The target is a GIY-YIG nuclease family protein from Myroides.

Target sequence: MRDKVTDSFIKEHKIDEKLLFNANGLTVGKVKDQMKLEKKLFAFNTTPCKKGGHKLRDRYNHCIMCNTAYITFSKRTLEKGFIYIAGSLKLKMIKVGMTTEDLSVRLSKLNSRKVGGVNDWCLLQSYYVEKANRIELDIHKVLEKYQLSGSKNGTDDTESKELFCCSYLTAKKVADEKINEEGKSHIIDKSAYNFKNLARKL

Starting minibinder sequence: MSYRELGRRVVEGSRNADEAEDNVFELGADLIGLIHDDGDPELRREVYRAIDIIFAAARIEIREIRREERRRQ

Predicted starting complex, target first:
């Protein structure tokens, strides 16, 4: 049971109940560990904060009622994210990336920044998942043999490490193996993006 | 100081990739404490810029730590 001040704040700031953890009876360290396991962002029934006596904190024990910037930070950093597969016909390459932004914003940035030197990136597939950063790394590990080998010329661009000389189908198969959630298709016909799989080092 | 050197310093002392990631997120959350609801927009922008730089540098190192952890398995 939460006090009325906490309930009013949660309602006012539209904090999803699924993100809330009951801290009653637990030490600060145990609250943090359990929140990580249960994918919770905010804890109620905490010890009162020093400034306002509030009993609602983020995962790192900051009072979110004293400073609402903690709410935005936690959602931006810890909430679910997208894994996406994009393709470039000019490069004949696939990008597998992660974002917590809107996918249309991410796609616009890929093209305006000319990732890989091109501006024709097309969103092909996406998945909305927890631990998107971990899943992205797992997918990149499997696709590593198709990774662009540009580091020889001294280029260590993080985004080029996310570009793969493989087909859309190869990338999707790997993503499907790592992700239990159903994905969303963003265009109907992806056959043009079934590029040749070109593994480096034979 | 390079991004690589910054990233290594940020994750220094962490026992594994999960702990490093959590420590980096905690640092970001701690830095949010510099922002107040009364809204100095210049300070807010500078704090988020600093967090973005720290996270970018740390992400590189955390990914390498995870890669090494996988090789041991």
């Amino acid at each position: 049971m939460r006090d009325k001040v906490t309930d009013s704040f949660i309602k006012e700031h539209k904090i999803d109940e699924k993100l809330l953890f009951n801290a009653n009876g637990l030490t600060v360290g145990k609250v943090k560990d359990q929140m990580k396991l249960e994918k919770k962002l905010f804890a109620f029934n905490t010890t009162p904060c020093k400034k306002g006596g509030h009993k609602l904190r983020d995962r790192y024990n900051h009072c979110i009622m004293c400073n609402t910037a903690y709410i935005t930070f936690s959602k931006r950093t810890l909430e679910k994210g997208f894994i996406y597969i994009a393709g470039s016909l000019k490069l004949k390459m696939i990008k597998v990336g992660m974002t917590t932004e809107d996918l249309s914003v991410r796609l616009s940035k890929l093209n305006s920044r000319k990732v890989g030197g091109v501006n024709d990136w097309c969103l092909l597939q996406s998945y909305y998942v927890e631990k998107a950063n971990r899943i992205e790394l797992d997918i990149h590990k499997v696709l590593e043999k198709y990774q662009l080998s540009g580091s020889k010329n001294g280029t260590d661009d993080t985004e080029s490490k996310e570009l793969f000389c493989c087909s859309y189908l190869t990338a999707k198969k790997v993503a499907d193996e790592k992700i239990n959630e159903e994905g969303k298709s963003h265009i109907i016909d992806k056959s043009a993006y079934n590029f040749k799989n070109l593994a480096r080092k034979l | 100081m390079s991004y690589r050197e910054l990233g290594r310093r940020v994750v220094e002392g962490s026992r594994n990739a999960d702990e490093a990631e959590d420590n980096v997120f905690e640092l970001g959350a701690d830095l949010i404490g510099l922002i107040h609801d009364d809204g100095d927009p210049e300070l807010r922008r500078e704090v988020y810029r600093a967090i973005d730089i720290i996270f970018a540098a740390a992400r590189i190192e955390i990914r390498e730590i995870r890669r090494e952890e996988r090789r041991r398995q």

All structures and changes in binding described here are computed predictions, not measurements.

The first variant makes the binder edit Ala29→Ser, and predicted affinity rises. In the binder's second helix, Ala29 rests against the target's Tyr60 and Phe73. Serine keeps that packing and adds hydrogen bonds to the target's Asp58 and His62, so a small hydroxyl seems to satisfy polar neighbours without crowding them. This becomes the running best.

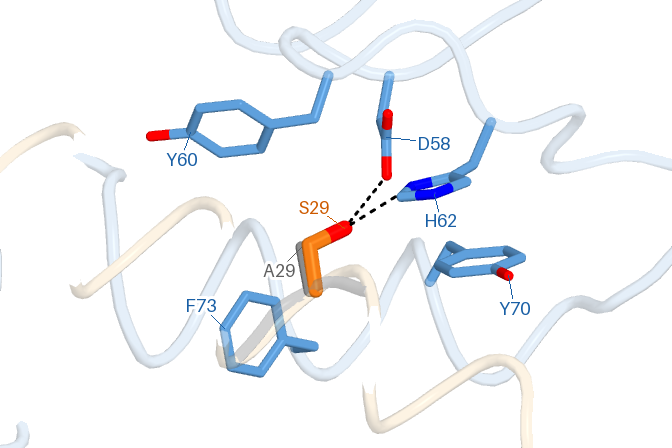
Ala29→Ser, with the old side chain in gray overlaid on the new pose, the new one in orange, and target residues including Asp58, Tyr60 and His62 in blue. The close-ups each come from a single predicted structure, whose polar contacts are dashed; some don't hold up in repeat predictions, and the text doesn't count them.

Phe25→Met, Asp30→Thr and Asp37→Tyr together score far below the running best. Phe25 packs against the target's Tyr60, Thr77, Leu78 and Lys131, Asp30 hydrogen-bonds to its His62, and the loop residue Asp37 only grazes the target. The variant has no reliable predicted placement, so the responsible edit cannot be identified, and all are dropped.

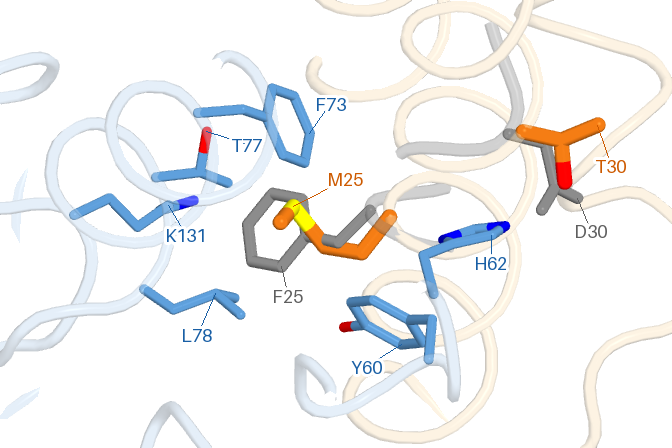
Phe25→Met and Asp30→Thr, overlaid on the earlier pose near the target's Tyr60, His62 and Thr77.

The pair Phe25→Asn and Asp30→Asn is expected to help. Asn25 still touches the target's Tyr60 and Thr77 but gives up Leu78 and Lys131, while Asn30 keeps the hydrogen bond to His62. The binder shifts: its Asp18 and Glu21 now form salt bridges with the target's Arg134, and its Arg63 with Glu136. Earlier bridges from the binder's Asp52 and Arg59 disappear, as does a repulsion between its Glu21 and the target's Glu130. The gain may come from this new seating, though neither edit is tested alone. Both enter the running best.

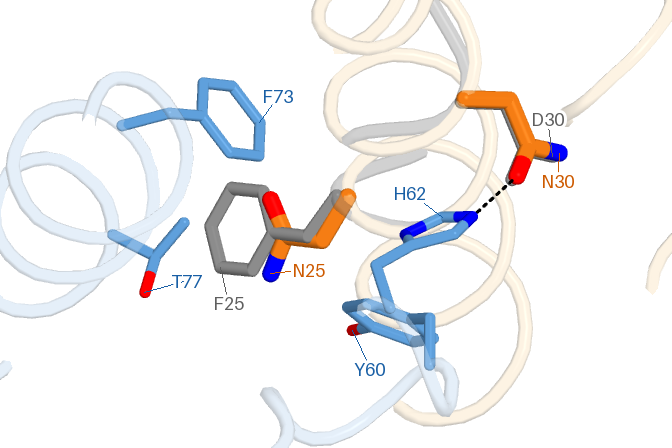
Phe25→Asn and Asp30→Asn beside the target's Tyr60, His62 and Thr77, with the old binder overlaid on the new pose.

With Glu26→Arg, Ser29→Asn and Arg70→Asn, predicted affinity falls. Glu26 pairs with the target's Lys32, whereas arginine sets one positive charge beside another. Asn29 preserves the serine's hydrogen bonds. In the third helix, Asn70 trades a salt bridge with the target's Asp138 for contact with Lys141, and the binder's Glu21 also loses Arg134. Lost charge pairing is a plausible cause, and the running best stands.

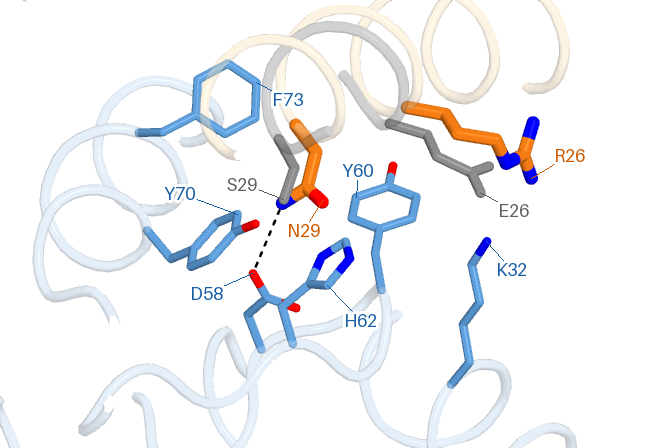
Ser29→Asn and Glu26→Arg among the target's Lys32, Asp58, Tyr60 and His62.

A variant carrying Asp18→Ala, Glu26→Arg and Arg63→Ala is expected to hurt badly. The alanines cannot replace the salt bridges from Asp18 to the target's Arg134 or from Arg63 to its Glu136 and Glu162, and Arg26 again faces the target's Lys32. The pose moves, and the binder's Glu21 lets go of Arg134. Both helices lose charged anchors at once, which probably explains the size of the drop. The edits are discarded.

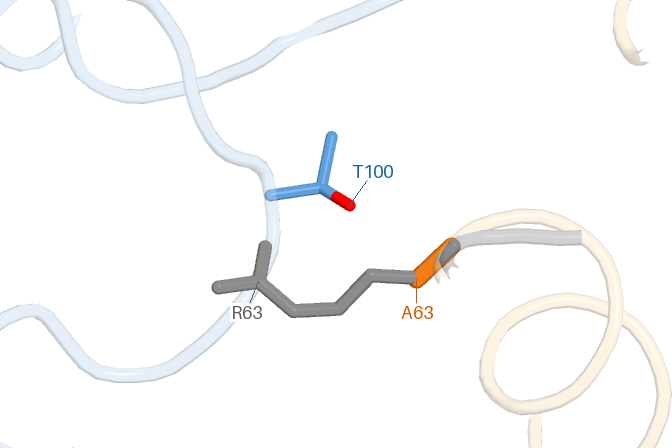
Arg63→Ala with the target's Thr100, the old binder overlaid on the new pose.

Combining Asp22→Trp with Ser29→Gln sharply lowers predicted affinity. Asp22 forms a salt bridge with the target's Lys32, touches Lys36 and hydrogen-bonds to Tyr60. Tryptophan removes the charge and adds bulk, while glutamine may be too long for the serine's niche. With no dependable pose these remain guesses, and neither edit is kept.

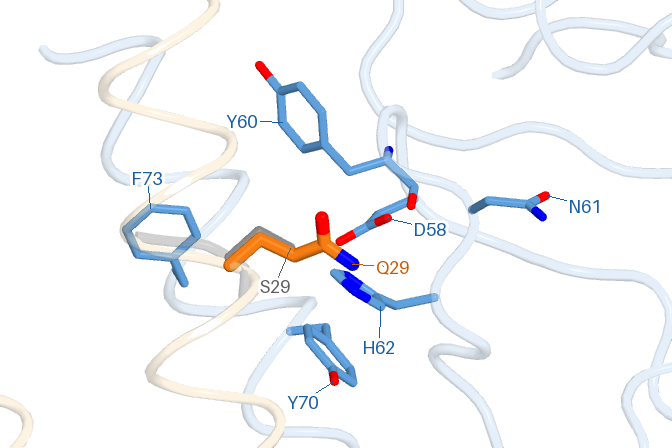
Ser29→Gln, overlaid on the earlier pose near the target's Asp58, Tyr60 and His62.

On its own, Glu21→Ile scores far below the running best. The salt bridge to the target's Arg134 gives way to packing against its Leu78 and Lys80. The binder shifts and finds other contacts, but its Asp18 and Arg63 lose their salt bridges too. This single edit suggests that Glu21 helps hold the whole arrangement, and that hydrophobic contact is a poor substitute. Glutamate stays.

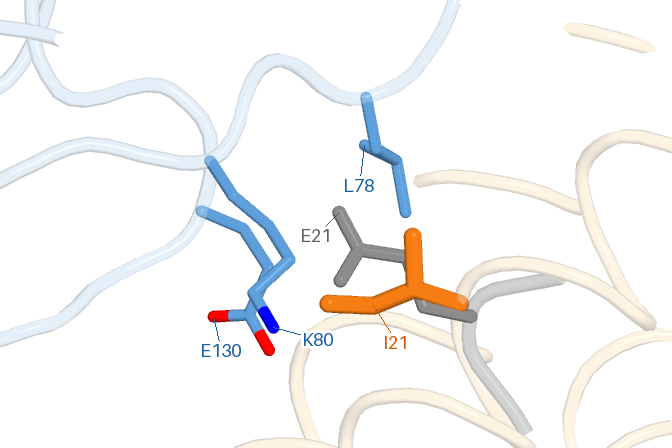
Glu21→Ile near the target's Leu78, Lys80 and Glu130, with the old binder overlaid on the new pose.

Predicted affinity falls steeply with Glu21→Asp and Glu26→Leu. Aspartate keeps the charge but is one carbon shorter, and it makes no lasting contact with the target. Leu26 still packs on the target's Tyr60 but cannot pair with Lys32. As the pose shifts, the binder's Asp18 and Arg66 also leave the target's Arg134. Reach may matter as well as charge, although the leucine could share the blame. The variant is set aside.

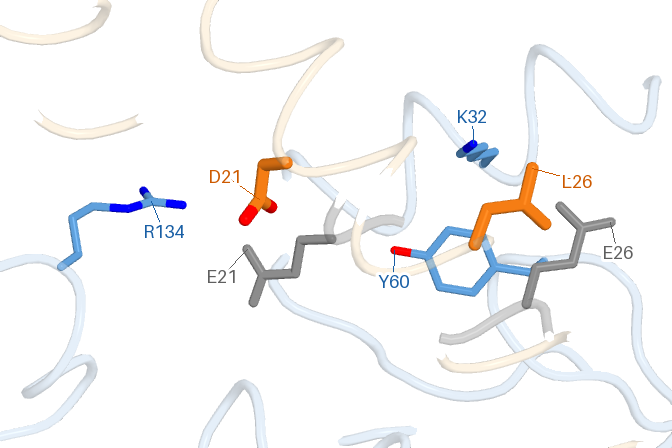
Glu26→Leu and Glu21→Asp with the target's Lys32, Tyr60 and Arg134.

Next come Glu21→Tyr, Gly33→Thr and Ile35→Asp, which together are expected to hurt greatly. Gly33 lightly brushes the target's Asn67 and Tyr70, and Ile35, in the following loop, makes a backbone hydrogen bond with Asn67. No trustworthy pose emerges. Removing Glu21 fits the earlier losses, but the other edits may contribute, and none is retained.

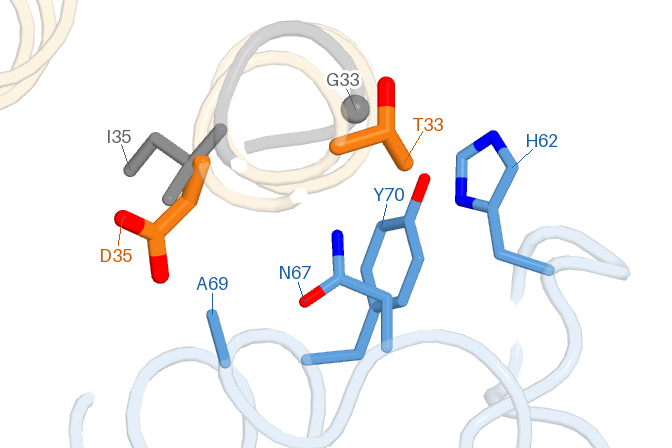
Gly33→Thr and Ile35→Asp, overlaid on the earlier pose near the target's Asn67, Ala69 and Tyr70.

The single edit Glu19→Asp produces a large fall in predicted affinity. Glu19 has no stable target contact, and aspartate actually gains a salt bridge with the target's Lys36. However, the binder's Arg15 now approaches that same lysine, its Glu21 loses the target's Arg134, and its Ile32 loses a backbone hydrogen bond with Asn67. These changes may outweigh the new bridge, but they do not clearly explain so large a drop. The running best is unchanged.

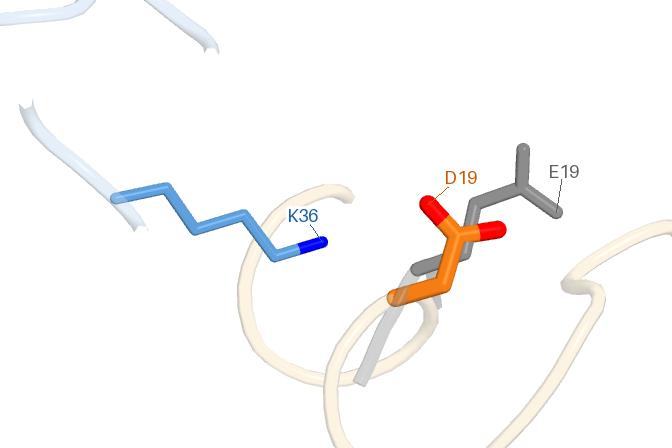
Glu19→Asp beside the target's Lys36.

Gly28→Glu, Arg63→Gln and Arg67→Val put the next variant far below the running best. Gly28 just reaches the target's Phe73, Arg63 bridges to its Glu136 and Glu162, and Arg67 sits near the like-charged Lys161. Any relief of that repulsion might be outweighed by lost bridges or crowding at binder position 28, but there is no convincing pose to check. The edits are left behind.

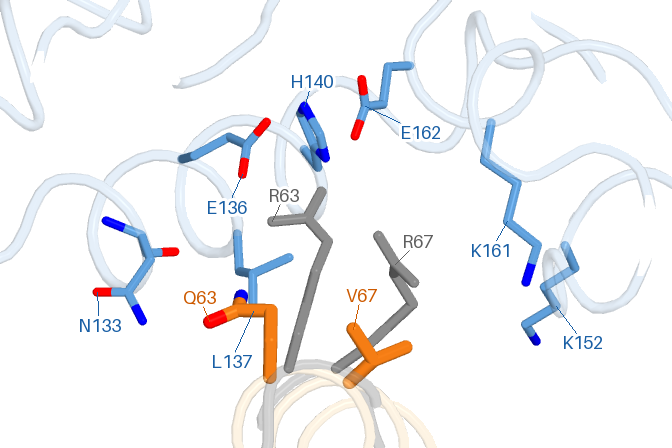
Arg63→Gln and Arg67→Val, overlaid on the earlier pose near the target's Glu136, Lys161 and Glu162.

A large predicted loss follows Asp22→Arg, Glu26→Ala and Ser29→Thr. Both acids that pair with the target's Lys32 are removed, and one becomes a positive charge that should repel it. Threonine keeps a hydroxyl but adds a branch where serine sits against the target's rings. The variant cannot be placed with confidence, the effects cannot be separated, and the running best remains.

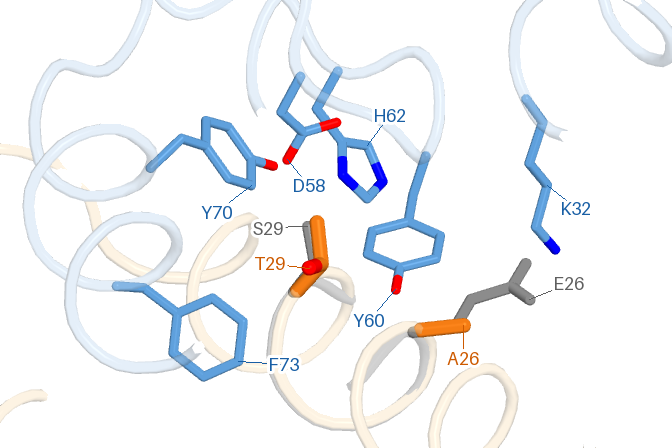
Ser29→Thr and Glu26→Ala, overlaid on the earlier pose near the target's Lys32, Asp58 and Tyr60.

Gly28→Val with Arg67→Gln is expected to hurt severely. Glutamine would remove the repulsion from the target's Lys161, while valine adds bulk close to its Phe73. The pose is again unresolved. Glycine may leave room that the helix needs, but both variants replacing it also change Arg67, so either position could be responsible. Both keep their original residues.

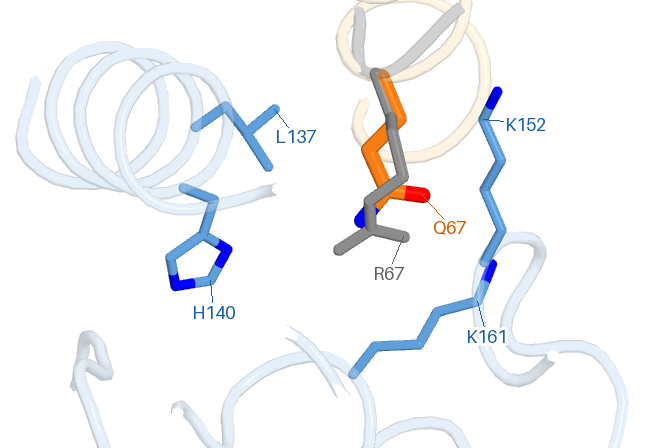
Arg67→Gln, overlaid on the earlier pose near the target's Leu137, His140 and Lys161.

The variant with Glu19→Asp, Ile60→Pro and Arg66→Trp scores above the running best. Arg66 packs against the target's Arg134 and Leu137, at the cost of bringing like charges together. Tryptophan keeps the packing with a neutral ring, a good chemical partner for both arginine and leucine. The binder's Arg63 gains a hydrogen bond to the backbone of the target's Asn133 but loses Glu162.

Positions 19 and 60 of the binder have no lasting target contact before or after. Trp66 is therefore the most tempting explanation, though it is not isolated: Asp19 alone lowered predicted affinity, and proline can bend a helix. All three edits pass into the new running best.

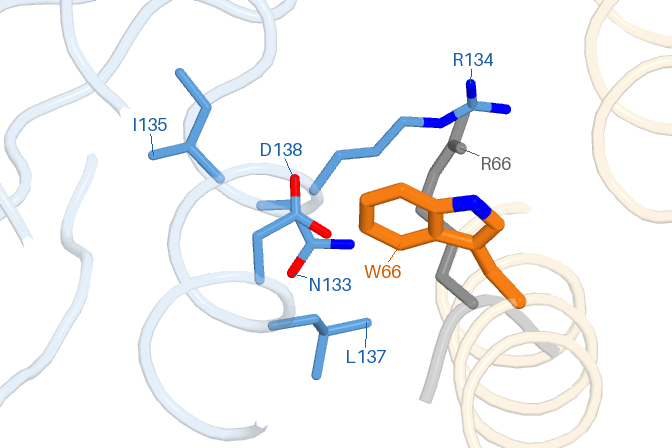
Arg66→Trp beside the target's Asn133, Arg134 and Leu137.

With Ser29→Phe, Asn30→Gln and Ile35→His, predicted affinity drops a long way. Phe29 touches more of the target, including Tyr70 and Ser74, but cannot make the serine's hydrogen bonds to Asp58 and His62. Gln30 only skims the target's His62, and His35 loses the backbone bond with Asn67. The binder's Glu26 also parts from the target's Lys32. Extra packing apparently fails to repay the lost polar contacts, and the edits are rejected.

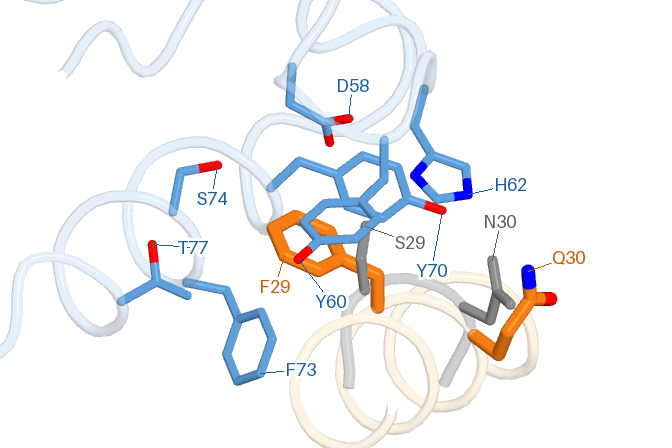
Ser29→Phe and Asn30→Gln among the target's Asp58, Tyr60, His62 and Phe73.

Asp52→Ser and Phe55→Leu, both in the third helix, are together expected to hurt. Serine gives up the salt bridge with the target's Arg76, and leucine packs on Arg76 instead of Phe73. Salt bridges appear elsewhere, but the binder's Glu21 loses one with the target's Lys131. Either the lost charge pairs or the lost aromatic contact could account for the decline, and neither edit is adopted.

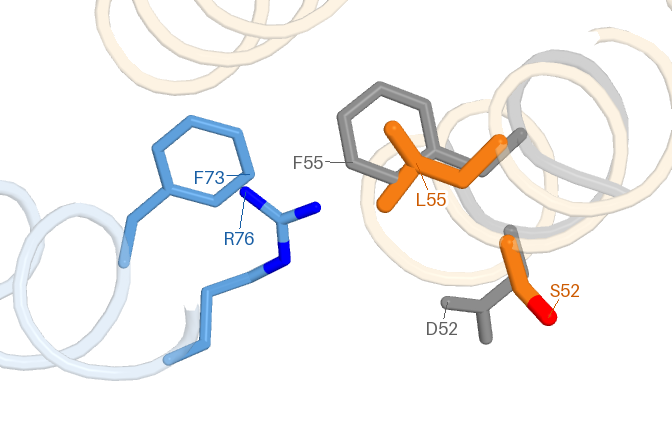
Phe55→Leu and Asp52→Ser with the target's Phe73 and Arg76.

The best design overall carries Glu19→Asp, Phe25→Asn, Ala29→Ser, Asp30→Asn, Ile60→Pro and Arg66→Trp. Its predicted binding is far better than the starting design's, and its interface is modelled with confidence.

Final sequence: MSYRELGRRVVEGSRNADDAEDNVNELGSNLIGLIHDDGDPELRREVYRAIDIIFAAARPEIREIWREERRRQ

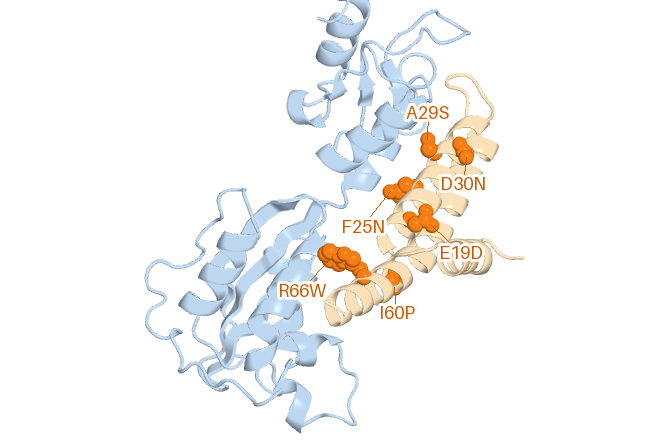
The final complex, with the target in pale blue, the binder in pale orange and the side chains that differ from the start as orange spheres.

The predictions favor a binder that covers the target's aromatic patch and matches the charges around it. At the centre, binder position 29 suits a small hydrogen-bonding side chain, with serine reaching the target's Asp58 and His62. Asn25 and Asn30 of the binder provide modest polar neighbours. Its Ile32, Ile51 and Phe55 supply hydrophobic cover for the target's Phe73, while backbone bonds at 32 and 35 hold the target's Asn67.

Around that centre, the predictions favor binder acids at 18 and 21 for the target's Arg134, especially glutamate at 21, at 22 and 26 for its Lys32, and at 52 for its Arg76. Binder arginines at 59, 63 and 70 meet the target's Glu79, Glu136 and Asp138, respectively, and a neutral aromatic at 66 appears to suit its Arg134 and Leu137.

The predictions disfavor positive charge facing the target's Lys32, replacing the binder's Glu21 or Arg63, and bulky side chains at binder position 29 or possibly 28. Most of these preferences rest on combined edits, so the firmest are those tested alone: serine at 29 and glutamate at 21.